The target is the Tyr recombinase domain of the putative integrase/recombinase y4rA from Sinorhizobium fredii: SIPRAIGRDDVSRLLSSIDRDTPIGCRDYAMILALARLGLRSSEVVTLELDDIDWVAGRIRVRGKHGRNELPLPADVGEAIADYLWRARPRNASRRVFLRDKAPIRGFVGPSGLGSIVRRSLKRTGIDSPTKGTHQFRHGLASEMLRGGASLGEIGEVLGHRHVQTTAIYAKVDLDALRTLAL

The starting binder is a 125-residue nanobody: QVQLVESGGGSVQAGGSLRLSCAASGRTSSIKSMAWFRQAPGKERENVAVIYSASGRPYYAESVKGRFTISRDNAKNTVYLQMNSLKPEDTAVYYCAASSVLLLPFRPPSSYDYWGQGTQVTVSS

The site is a helical stretch of the target from Ala75 to Arg87, together with loop residues Arg20, Asp21, Trp55 and Val56. The nanobody's CDR2 faces the charged residues Glu79 and Asp83, while its CDR3 lies against a largely hydrophobic surface that includes Trp55 and Trp86. Numbering is sequential along each chain and follows no antibody scheme. All structures and outcomes here are computed, not measured.

The first candidate carries S53A, at a CDR2 serine that only grazes target Glu79. It is predicted to bind more tightly and becomes the working design. Alanine makes the same marginal contact, so the contacts do not explain the gain.

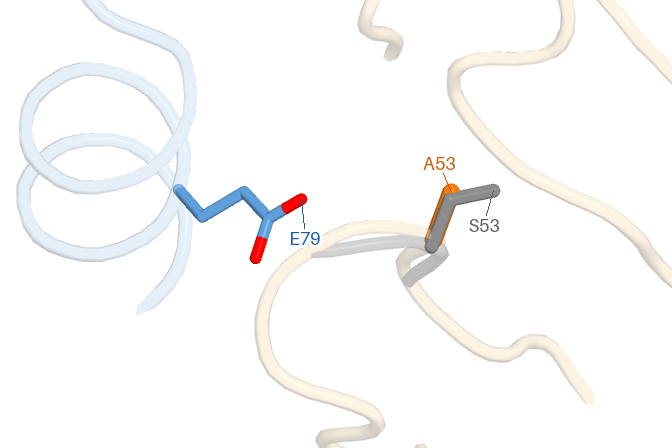
S53A near target Glu79, with the old side chain in gray, the new one in orange and target residues in blue. Each close-up shows one of several predicted models, with close polar atoms joined by dashes; some don't hold up in repeat predictions, and the text doesn't count them.

Y59H/L102Y/F106W changes three interface residues. Binder Tyr59 hydrogen-bonds to target Asp83 and rests against Trp86 and Arg87, binder Leu102 lies on the target's Trp55, Gly78 and Glu79, and binder Phe106 meets target Trp86. Predicted binding is far weaker, with no reliable pose. The larger CDR3 rings may not fit, or histidine may fail to reach Asp83; the effects cannot be separated.

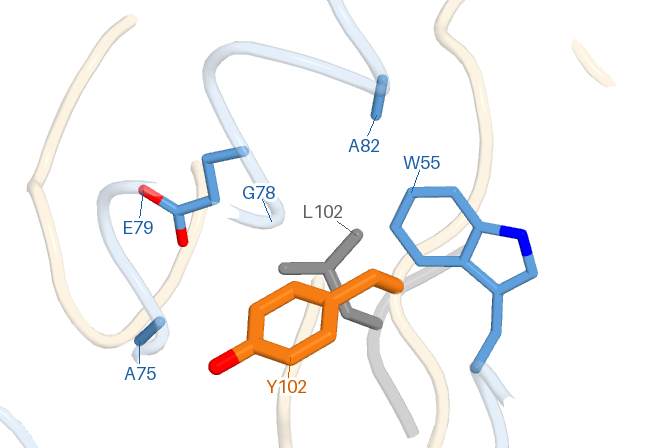
L102Y beside target Trp55, Gly78 and Glu79.

L104P replaces a CDR3 leucine that contacts target Ala82 and Leu85. This candidate is predicted to bind much more weakly and cannot be placed with confidence. Proline is shorter and restricts the backbone, which may cost packing or disturb the loop in this sequence background.

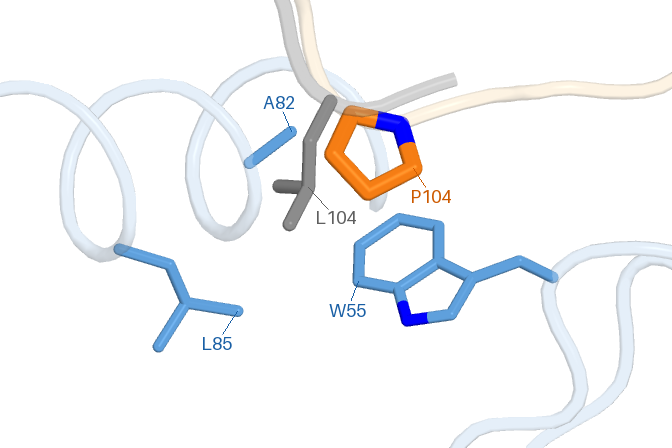
L104P with target Trp55, Ala82 and Leu85.

F106T exchanges the binder's aromatic ring on target Trp86 for a small polar side chain. Binding is predicted to be far weaker, and no dependable complex emerges. Threonine probably covers too little of the broad indole surface.

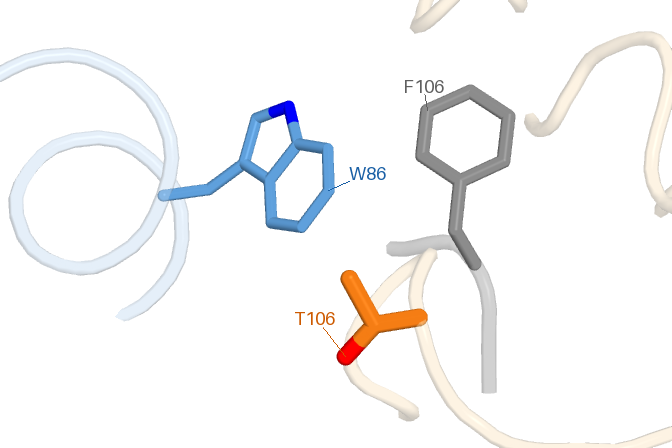
F106T overlaid on the earlier pose, beside target Trp86.

A54L/L104F/S110E alters both loops. Binder Ala54 forms a backbone hydrogen bond to target Glu79, binder Leu104 contacts target Ala82 and Leu85, and binder Ser110 has no steady partner. The candidate is predicted to bind more tightly, and all three substitutions enter the working design. Leu54 keeps the hydrogen bond and adds packing on the target's Ala75 and Asp76, while Phe104 extends its contacts to target Trp55. Glu110 stays clear of the target, and binder Tyr59 loses its packing on Asp83. Greater surface burial is a plausible cause, though no single substitution can be credited.

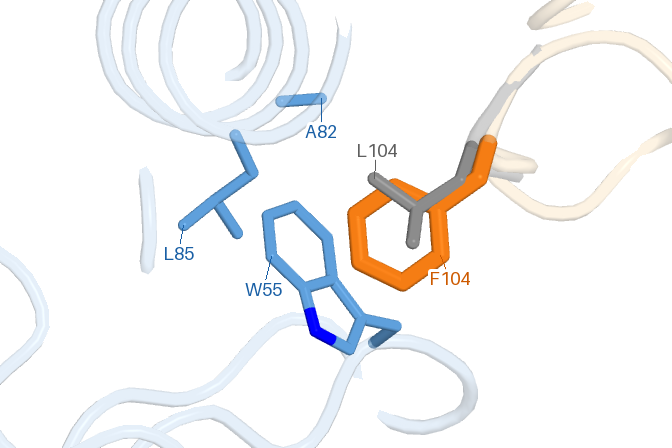
L104F with target Trp55, Ala82 and Leu85.

In Y52I/P105D/F106Y, the replaced residues are binder Tyr52, which lies over target Glu79 and Ala82, and binder Pro105 and Phe106, both against target Trp86. The prediction is for much weaker binding, without a credible pose. Placing a carboxylate on a hydrophobic surface could be costly, as could losing the ring at 52 or adding a hydroxyl at 106.

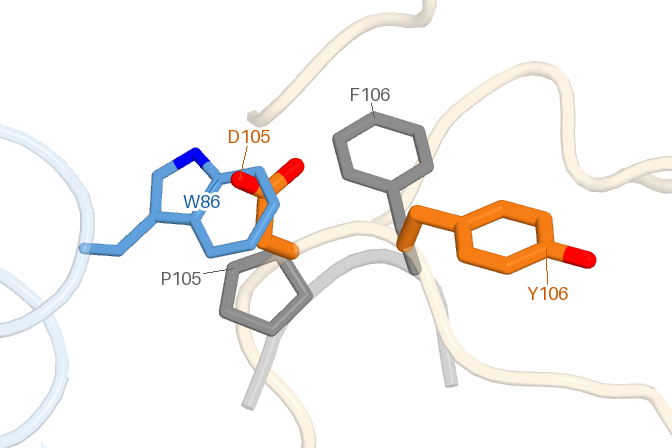
P105D/F106Y overlaid on the earlier pose, beside target Trp86.

F104P removes the binder ring that spans target Trp55, Ala82 and Leu85. It is predicted to bind more weakly and is not kept. Proline touches only Trp55, so lost packing on the helix is a likely cause.

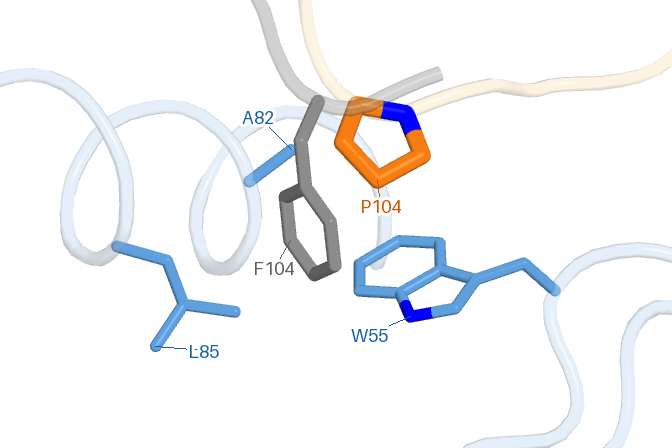
F104P with target Trp55, Ala82 and Leu85.

Y52F/F104P/S111T combines that substitution with changes to binder Tyr52, over target Glu79 and Ala82, and binder Ser111, which makes no lasting contact. Tighter binding is predicted, and this becomes the working design. Phe52 keeps both contacts, Pro104 again reaches only target Trp55, Thr111 remains off the interface, and binder Tyr59 regains its packing on target Asp83. Because F104P alone was unfavorable, the gain presumably involves one or both of the other substitutions, perhaps in combination with proline. The tyrosine hydroxyl had no hydrogen-bond partner on the target, so its removal may ease burial.

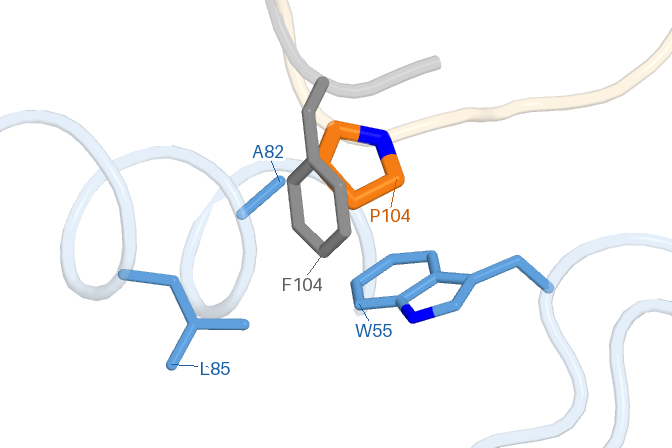
F104P, one of the three substitutions, with target Trp55, Ala82 and Leu85.

S55G/P104R/F106L affects binder Ser55, which hydrogen-bonds to target Glu79 through both backbone and side chain, and binder Pro104 and Phe106, which touch target Trp55 and Trp86 respectively. This candidate is predicted to bind far more weakly, and its placement is uncertain. It removes a hydroxyl and an aromatic ring and brings charge to a nonpolar patch, any of which could be responsible.

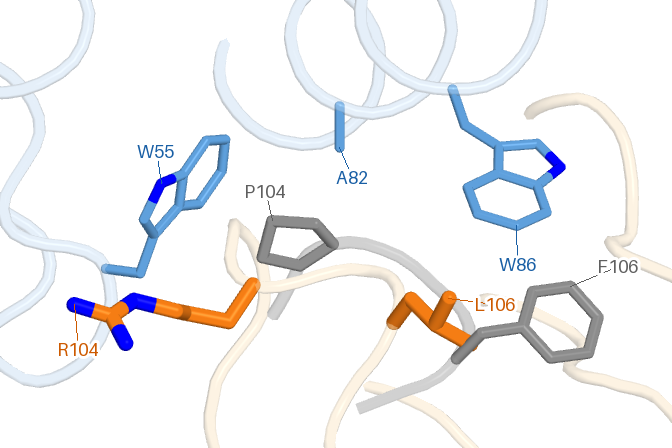
P104R/F106L overlaid on the earlier pose, with target Trp55, Ala82 and Trp86.

F52K/R57D/L102S replaces binder Phe52, on target Glu79 and Ala82, and binder Leu102, on target Trp55, Gly78 and Glu79. It also replaces binder Arg57, which forms salt bridges with target Asp21 and Asp83 while lying near the target's Arg20 and Arg87. Predicted binding weakens sharply, and the nanobody adopts a different pose. Lys52 now hydrogen-bonds to the target backbone at Leu85 and Arg89, Asp57 to the backbone at Arg91, and Ser102 to Asp83. These contacts apparently do not make up for the original salt bridges and hydrophobic packing.

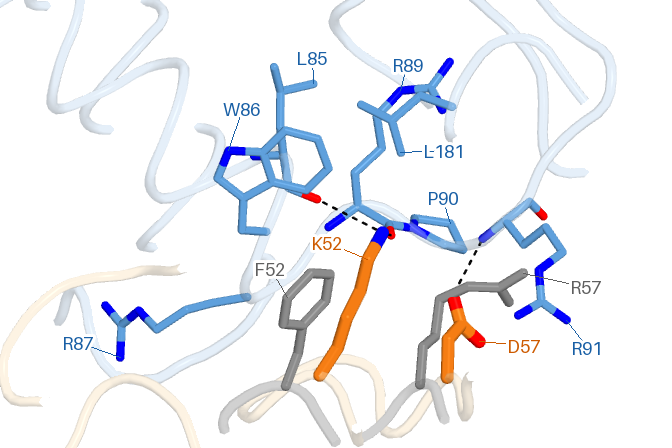
R57D/F52K, with the earlier binder overlaid on the new pose, near target Leu85, Trp86, Arg87, Arg89, Pro90 and Arg91.

K32N/L54A/P104L changes binder Lys32 in CDR1, which brushes target Glu79, and restores the starting residues in place of binder Leu54, on target Ala75 and Asp76, and Pro104, on target Trp55. Much weaker binding is predicted. Ala54 keeps its backbone hydrogen bond but loses the packing, Leu104 trades Trp55 for Ala82 and Leu85, and Asn32 skims Ala75 and Glu79. Binder Ala53 gains a backbone hydrogen bond to Glu79, while binder Tyr59 loses packing on Asp83. Reduced packing may contribute, as may removing a positive charge near an acidic surface.

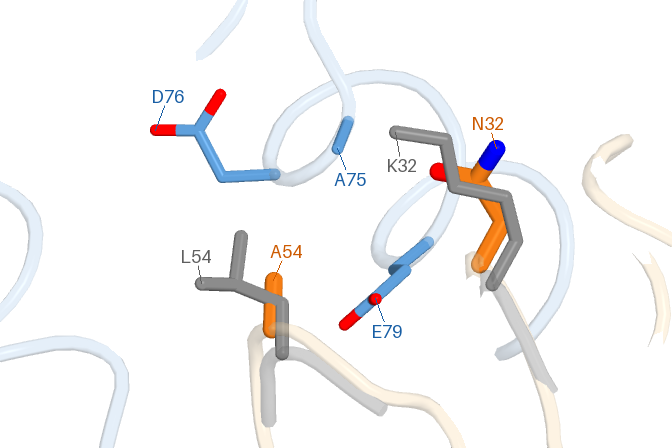
L54A/K32N with target Ala75, Asp76 and Glu79.

A53K/Y59W/P104W enlarges three binder residues: Ala53 at the edge of target Glu79, Tyr59 with its hydrogen bond to target Asp83, and Pro104 on target Trp55. The candidate is predicted to bind far more weakly. Lys53 hardly contacts Glu79, and Trp59 packs where tyrosine did but lacks the hydrogen bond. Trp104 reaches both Trp55 and Trp86, while binder Phe106 loses contact with Trp86, suggesting that the new ring displaces it.

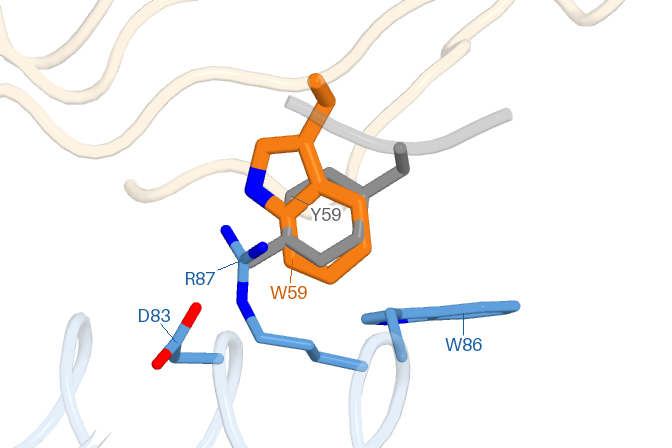
Y59W with target Asp83, Trp86 and Arg87.

S55R puts a positive charge where the binder's serine hydrogen-bonds to target Glu79. Predicted binding is much weaker, and no pose is well supported. Although the charges are complementary, arginine is probably too long to reproduce the close geometry of the hydroxyl.

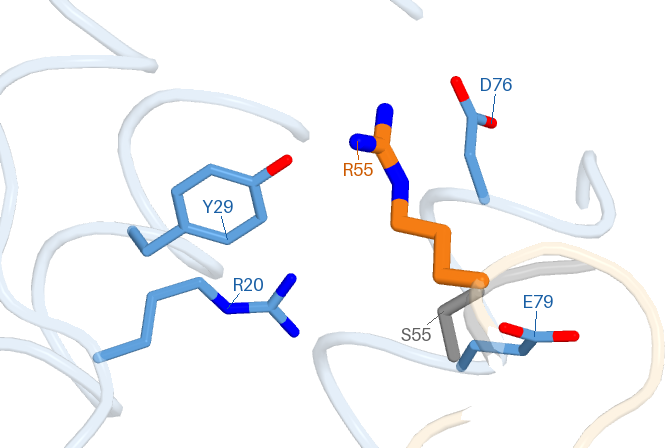
S55R overlaid on the earlier pose, with target Arg20, Tyr29, Asp76 and Glu79.

F52K alone changes the binder ring covering target Glu79 and Ala82. It is predicted to bind far more weakly, with no convincing pose. This position seems to need nonpolar packing more than a charge partner for the glutamate.

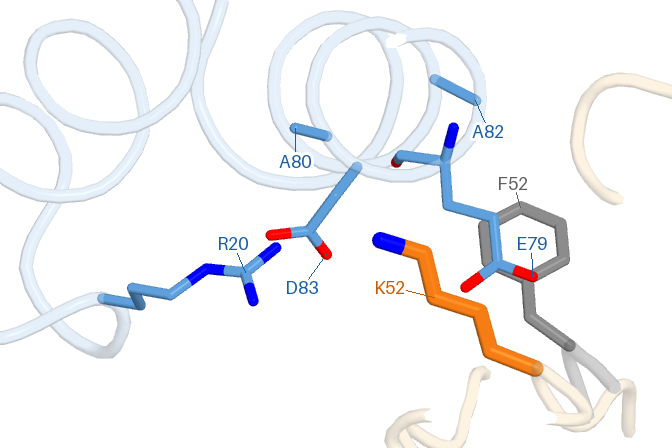
F52K overlaid on the earlier pose, with target Arg20, Glu79, Ala82 and Asp83.

R57D alone reverses the charge of the binder residue bridging target Asp21 and Asp83. The outcome is much weaker predicted binding. Asp57 forms a salt bridge with target Arg20 but sits close to the like charge of Asp83. Binder Pro58 also loses its backbone hydrogen bond to target Arg87, although binder Leu54 gains packing on Glu79. Within this mixed-charge patch, pairing with the aspartates appears to matter most.

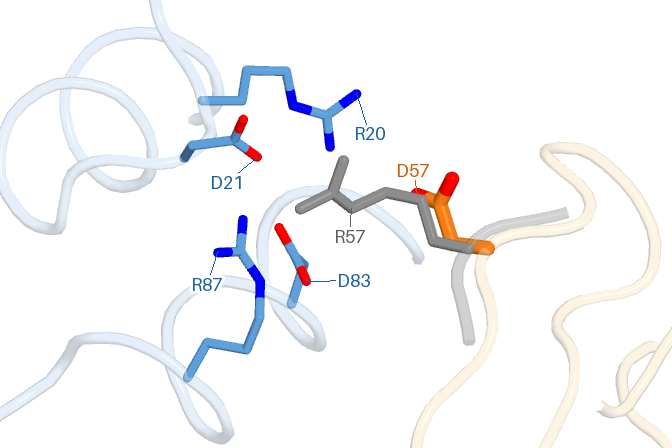
R57D among target Arg20, Asp21, Asp83 and Arg87.

P58E substitutes the binder proline whose backbone hydrogen-bonds to target Arg87. Predicted binding is essentially unchanged, and the working design stays as it is. Glutamate retains the bond, as is reasonable for a main-chain contact.

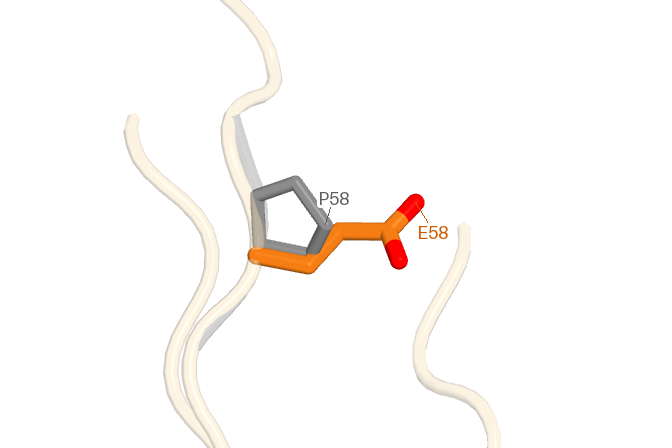
P58E, with no target residue close enough to be drawn.

The best design overall carries Y52F/S53A/A54L/L104P/S110E/S111T. It is predicted to bind far more tightly than the starting nanobody, with moderate confidence in the modelled interface.

Its sequence is: QVQLVESGGGSVQAGGSLRLSCAASGRTSSIKSMAWFRQAPGKERENVAVIFALSGRPYYAESVKGRFTISRDNAKNTVYLQMNSLKPEDTAVYYCAASSVLLPPFRPPETYDYWGQGTQVTVSS

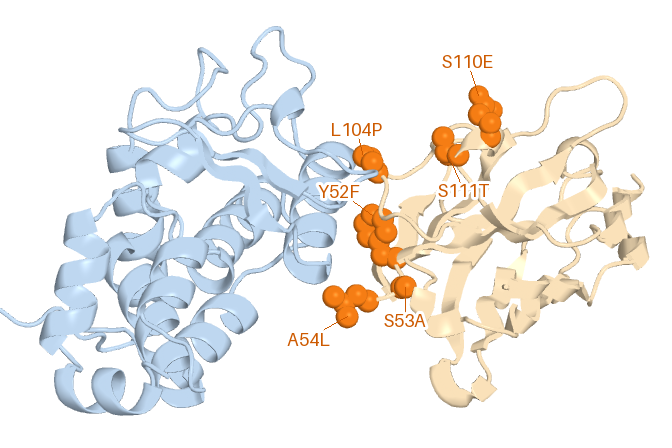
The final complex, with the target in pale blue, the binder in pale orange and side chains that differ from the start as orange spheres.

For this target, the predictions favor a CDR2 that combines packing with closely placed polar groups. The clearest preferences are an aromatic ring at binder position 52 over target Glu79 and Ala82, serine at 55 to hydrogen-bond with Glu79, and arginine at 57 for Asp21 and Asp83. Tyr59 on target Asp83 and Leu54 on target Ala75 and Asp76 also appear useful, though they were only changed alongside other residues. Alanine is preferred to serine at 53, and 58 tolerates glutamate.

In CDR3, the predictions favor a nonpolar surface, with binder Leu102 on target Trp55 and binder Pro105 and Phe106 on target Trp86. Position 104 depends on context: phenylalanine outperforms proline in a direct comparison, yet proline features in the best design. The changes to avoid are lysine at 52, arginine at 55, aspartate at 57 and a small polar residue at 106, and probably also added charge or oversized rings against the two target tryptophans.